# A minibinder against the edge strand and adjoining loops of a BrnT toxin

The binder covered an exposed strand of a BrnT family toxin from Nitrobacteraceae, along with an N-terminal loop of acidic and hydrophobic residues and the end of the C-terminal helix. All structures and effects described here were computed, and none was confirmed by experiment.

Target sequence: MAEDNSDFELLAPNGFEWDDVKSDANLVKHGITFDDASEVFYGPIVIRKSTRNNEERWLAIGISHDRLMSVIFTRRNDLIRIISARRPRPDEKRAYRNASMGRSAQGKD

Starting binder of 69 residues: QDPIYVLEPHPIGRTLYIIQARFEPDGVTMRIQDAKTRRVLESGRFSHEEAPRELQRYREIVAALADLQ

In silico complex, binder last:
Amino acid sequence: MAEDNSDFELLAPNGFEWDDVKSDANLVKHGITFDDASEVFYGPIVIRKSTRNNEERWLAIGISHDRLMSVIFTRRNDLIRIISARRPRPDEKRAYRNASMGRSAQGKD
Amino acid sequence: QDPIYVLEPHPIGRTLYIIQARFEPDGVTMRIQDAKTRRVLESGRFSHEEAPRELQRYREIVAALADLQ
Repeated sequence: MAEDNSDFELLAPNGFEWDDVKSDANLVKHGITFDDASEVFYGPIVIRKSTRNNEERWLAIGISHDRLMSVIFTRRNDLIRIISARRPRPDEKRAYRNASMGRSAQGKD
Repeated sequence: QDPIYVLEPHPIGRTLYIIQARFEPDGVTMRIQDAKTRRVLESGRFSHEEAPRELQRYREIVAALADLQ
């Protein structure tokens, strides 16, 4: 019961945290601050677990400032900890379109 | 075989409803939840074939809540 429901609740935005030094580095490397990255959690979003070496991480695909972004995060005590943010890969763009925008994106044609 | 989650926030007045879908190999679990109170207004489990239609139906349920406001 609780495990089936806890992932849903922990993926909703209750608040954010991050390392400010890493946010600055991400801005230099990818042109994205973690402030901007956090905005993806307030709109339609696709989330899956990362497959990294026993480390629990999540990949979120969503929109901030009219740009599609991929945000790597972990869960800490009801907070979303942002680890990195970048432009999405082609398969990540497809996953987003297929899950929510692809079926309702008739006007995109 | 990790699940894929699709979340859609829907603000209605002062309440934020979230349509949530968890896609698994054997089906899709969906619910509409008040983000703050965690109250579940609607939930169900559907086949992958049913999921696109049911997601649209869930969107219609949330849209109807705005008409009651």

The binder's first strand paired with the target's through backbone hydrogen bonds, Y5 with target I47 and L7 with target I45. Each round mutated the best binder so far, called the reference, and was compared with it. Residues belong to the binder unless marked as the target's.

## The paired strand and the sheet beside it

Round 1 made L7→M, replacing a leucine that rested against target L11. The mutation was predicted to be neutral and was not kept. Methionine also reached target F8 and I45, but this extra hydrophobic contact apparently added little.

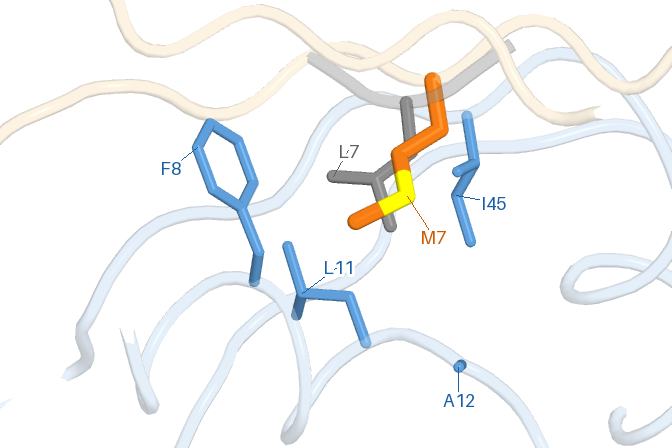
L7→M with target F8, L11 and I45, showing the old side chain in gray, the new in orange and the target's residues in blue. In every panel, a dashed line is a polar contact in that particular model; the discussion ignores those that don't recur across predictions.

Round 2 combined Y5→I + V6→T + P9→Y along the first strand. Y5 had hydrogen-bonded to target D7 amid target F8, L11, I47 and W58; V6 had touched target A99, and P9 target Y42 and G43. The set was predicted to destabilize the complex severely. No reliable binding position emerged, possibly because the aromatic packing of Y5 was gone, though no mutation was isolated.

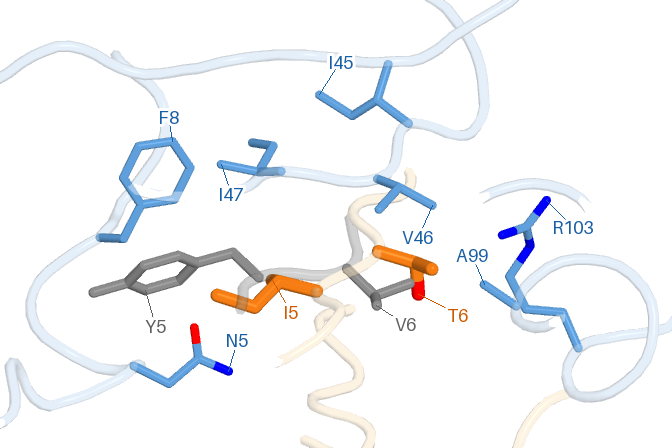
Y5→I + V6→T with target F8, I45, I47 and A99.

In round 3, P3→I + Q20→N + R38→L replaced a loop proline grazing target I47 and R48, a second-strand glutamine hydrogen-bonded to the backbone of target F8, and a loop arginine against target E9. The predicted effect was strongly deleterious. The binder's placement became uncertain, perhaps through weaker polar contacts with the acidic loop.

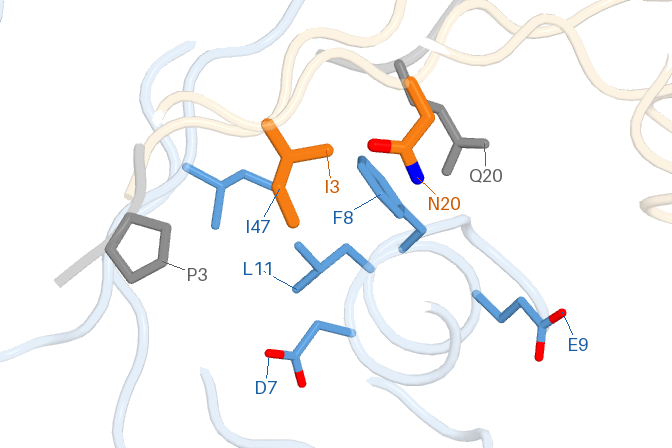
P3→I + Q20→N laid onto the reference pose, with target F8, E9 and I47.

Round 4 spanned three strands with E8→D + R22→T + Q33→S. R22 had lain against target D4 and F8, while E8 and Q33 skimmed target P44 and E9, respectively. Marked destabilization was predicted. The binder shifted and none of the new side chains held a steady contact, suggesting that they were too short.

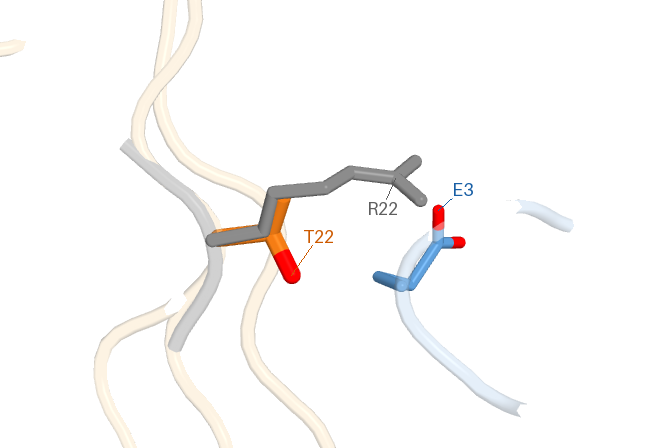
R22→T near target E3, with the old binder laid onto the new pose.

Round 5 tested Q20→E alone, at the glutamine bonded to the backbone of target F8. It was predicted to be highly deleterious, leaving no dependable pose. Glutamate cannot donate a hydrogen bond as the amide can, and its charge was probably repelled by target D7 and E9.

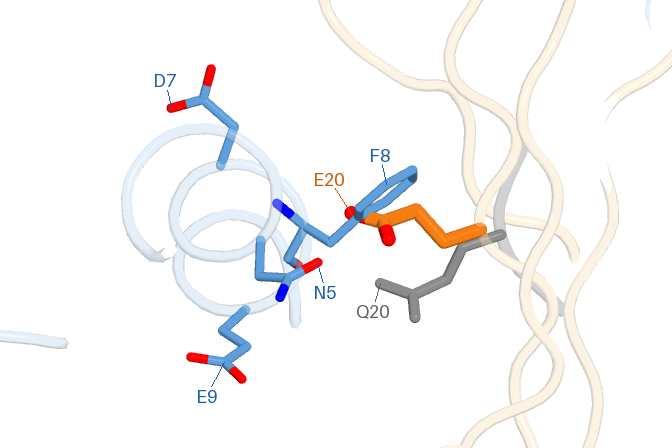
Q20→E laid onto the reference pose, with target D7, F8 and E9.

## The binder's N-terminus and the rim

Round 6 paired P3→Q + T29→I. P3 had brushed target I47 and R48, and T29, on the third strand, target F8. Together they were predicted to destabilize the complex greatly. Both new residues touched only lightly, while the binder moved and D2 formed a salt bridge with target R48. These contacts did not explain the loss.

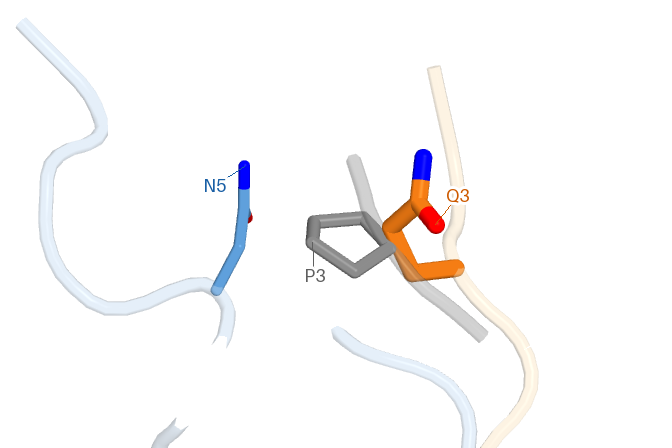
P3→Q with target N5.

Round 7 introduced Q1→N + I18→V. The terminal Q1 had no lasting contact, and I18, on the second strand, just reached target A12. The pair was predicted to be beneficial and entered the reference. N1 grazed target Q106, and V18 made no steady contact. Elsewhere, F23 met target G102 and R103, and R59 hydrogen-bonded to the backbone of target S100, so the benefit may have been indirect.

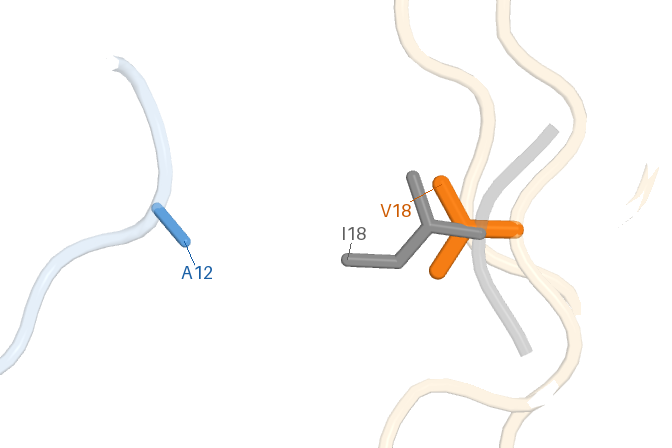
I18→V with target A12.

## The first strand and the target's flanking segments

In round 8, L7→Y replaced the leucine lying against target L11 and I45. Predicted to stabilize the complex, it was carried forward. Tyrosine preserved the strand pairing, added packing with target F8 and I47, and hydrogen-bonded to the backbone of target D7 and F8. A long side chain with a polar tip may suit this border between strand and acidic loop.

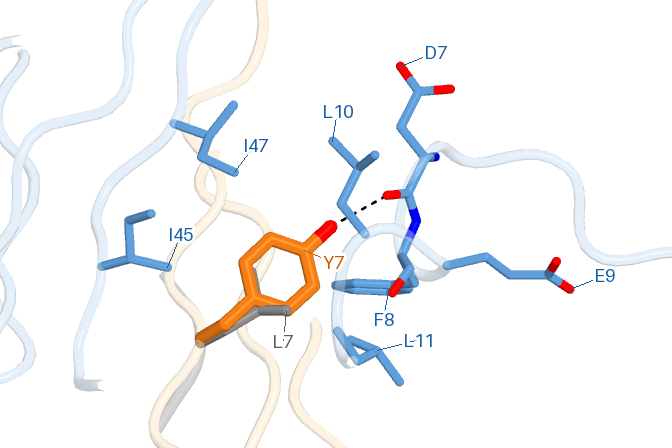
L7→Y with target D7, F8, L11, I45 and I47.

Round 9 made Y5→F + L16→F + R59→G. The Y5 side chain had touched target D7, second-strand L16 had no regular partner, and R59 reached from the helix to the backbone of target S100. The combination was predicted to be severely deleterious. The binder could not be placed reliably; losing the tyrosine hydroxyl or putting flexible glycine in the helix might have contributed.

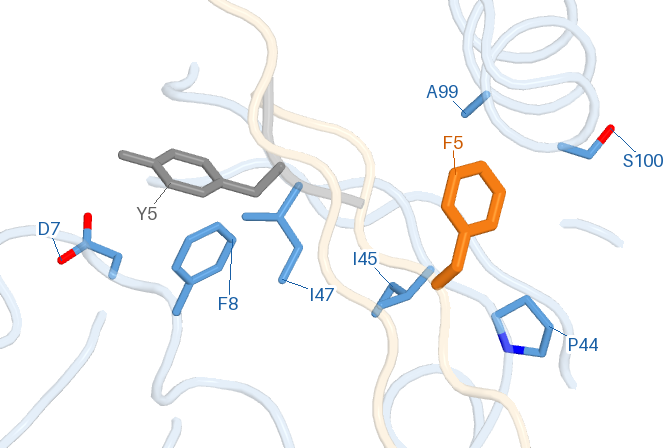
Y5→F laid onto the reference pose, with target D7, F8 and I47.

Round 10 applied E8→Y + F23→S + R38→D. E8 had skimmed target P44, second-strand F23 had lain along target G102, R103 and S104, and R38 had formed a salt bridge with target E9. A large destabilization was predicted, with no well-defined pose. Plausibly, serine gave up the aromatic packing while aspartate turned attraction into repulsion.

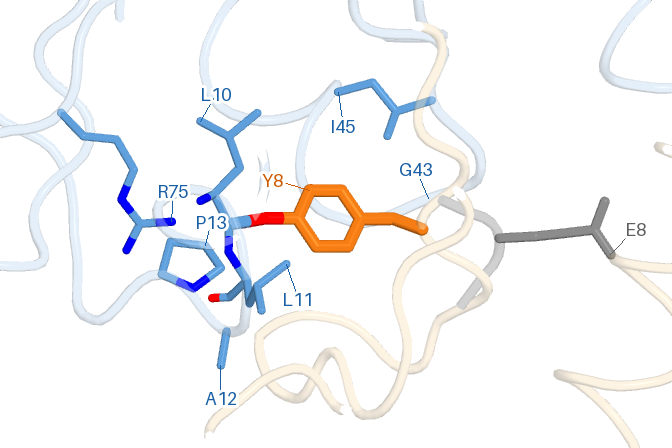
E8→Y with target L11, G43 and I45.

Round 11 brought V6→L + E24→D + P25→D. V6 had contacted target A99, whereas E24 and P25, where the second strand ran into a loop, only brushed target Q106. The variant was predicted to stabilize the complex and became the reference. L6 still met target A99, now joined by F23, and neither aspartate held a contact. Leucine may have fitted better against the target helix, although its share was not isolated.

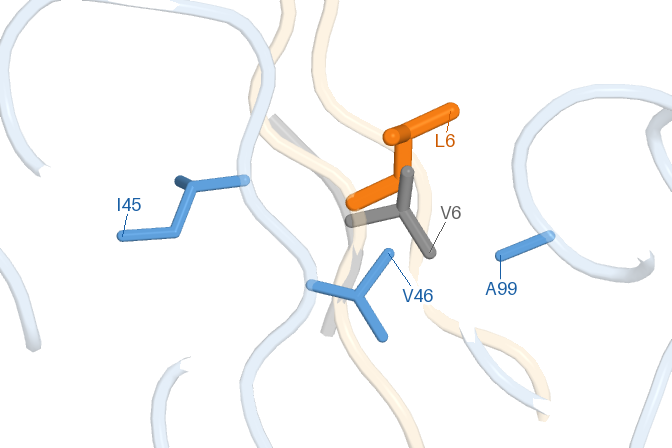
V6→L with target I45, V46 and A99.

## The side chains around target F8

Round 12 joined Y5→R + A21→K. Y5 had hydrogen-bonded to target D7 and nestled against target F8, L10 and I47, while second-strand A21 lightly touched target F8. The pair was predicted to be strongly deleterious. No trustworthy arrangement was found, suggesting that positive charge near the acidic loop could not replace the ring's packing.

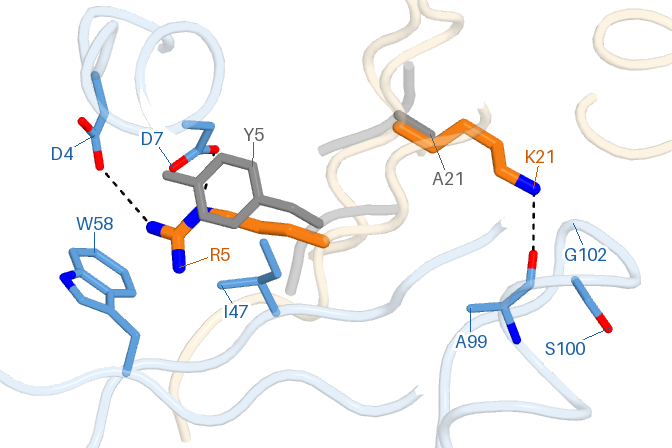
Y5→R + A21→K with target D4, D7, I47 and W58.

In round 13, Y7→T + R31→I + R38→E replaced the tyrosine contacting target F8, L11, I45 and I47, and both arginines salt-bridged to target E9. This was predicted to destabilize the complex sharply. In the shifted pose, third-strand I31 still touched target F8, but T7 and E38 had no steady partners. Lost charge pairing and disrupted strand pairing were both plausible causes.

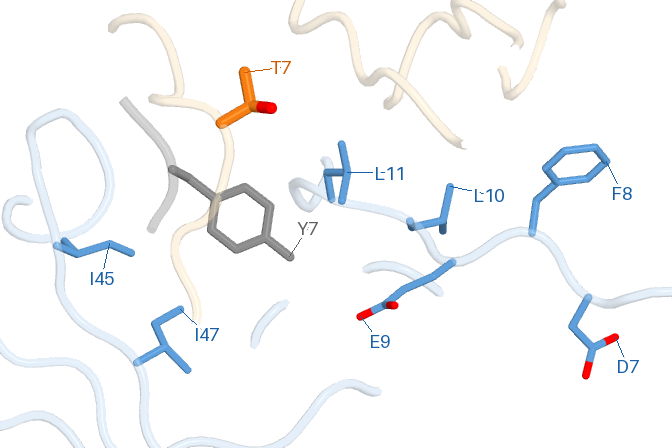
Y7→T with target F8, L11, I45 and I47.

Round 14 made Y5→G + L6→Q, where Y5 had bridged the target's loop and strand and L6 had faced target A99. The prediction was of a highly deleterious effect, with the binder's position unresolved. Glycine removes the ring and favors strands poorly, and glutamine may have been too polar for the neighboring contact.

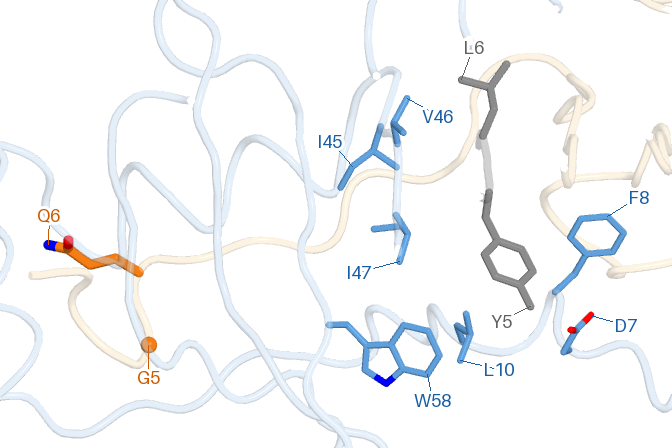
Y5→G + L6→Q laid onto the reference pose, with target D7, F8, L10 and I47.

Round 15 examined Y7→R, at the tyrosine that had bonded to the backbone of target F8 and covered the adjacent hydrophobic residues. The exchange was predicted to be neutral, and tyrosine stayed. R7 retained only the backbone pairing with target I45, while Y5 gained contact with target L11. That contact, or general attraction to the acidic loop, may have offset the lost ring.

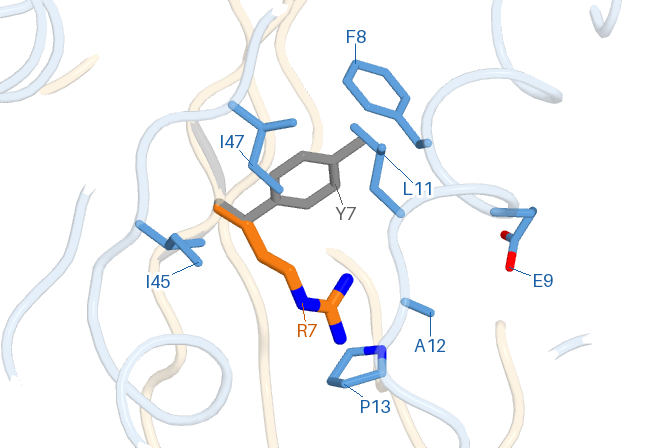
Y7→R with target F8, E9, L11 and I45.

Round 16 combined Y5→I + R31→N. Y5 had engaged target D7, F8, L10 and I47, and R31 target F8 and E9. The mutations were predicted to destabilize the complex. I5 kept the strand pairing and touched target N5, but N31 had no stable contact, and the shifted binder lost the packing of R22 and T29 against target F8. Its hold on the loop had probably loosened.

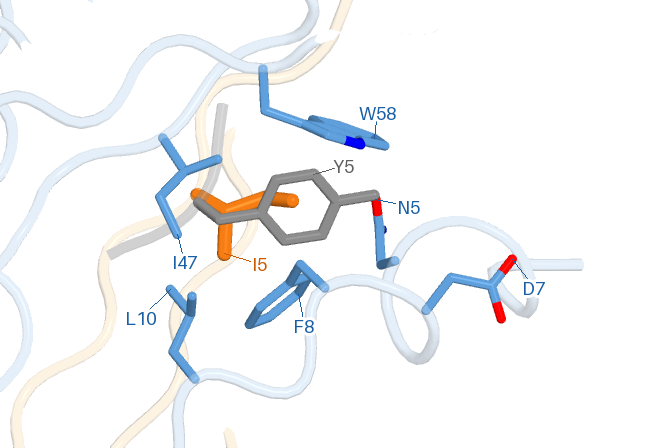
Y5→I with target N5, D7, F8 and I47.

## The interface as a whole

The best design came from round 11 and carried Q1→N + V6→L + L7→Y + I18→V + E24→D + P25→D. Its interface was modelled with confidence, and its complex was predicted to be far more stable than the starting one.

Final sequence: NDPIYLYEPHPIGRTLYVIQARFDDDGVTMRIQDAKTRRVLESGRFSHEEAPRELQRYREIVAALADLQ

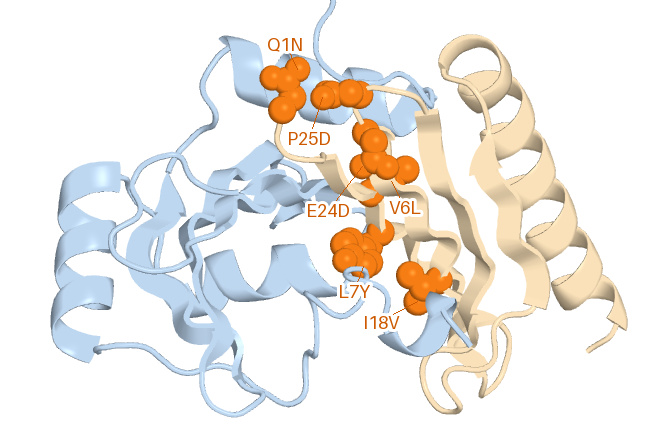
The final complex, with the target in pale blue, the binder in pale orange and side chains that differ from the start as orange spheres.

The predictions favored a binder strand paired with target I45 and I47, bearing tyrosine at position 5, a hydrophobic residue at 6, and a long, polar-tipped residue at 7, either tyrosine or arginine. Around the target's acidic loop, they favored neutral Q20 against target F8, R22 paired with target D7, and R31 and R38 paired with target E9. On the other flank, aromatic F23 and the hydrogen bond from R59 held the end of the target helix and the loop beyond it.

The clearest thing to avoid was negative charge at position 20. Replacing Y5, F23 or the interface arginines was also disfavored, although those mutations were only tested in combination with others.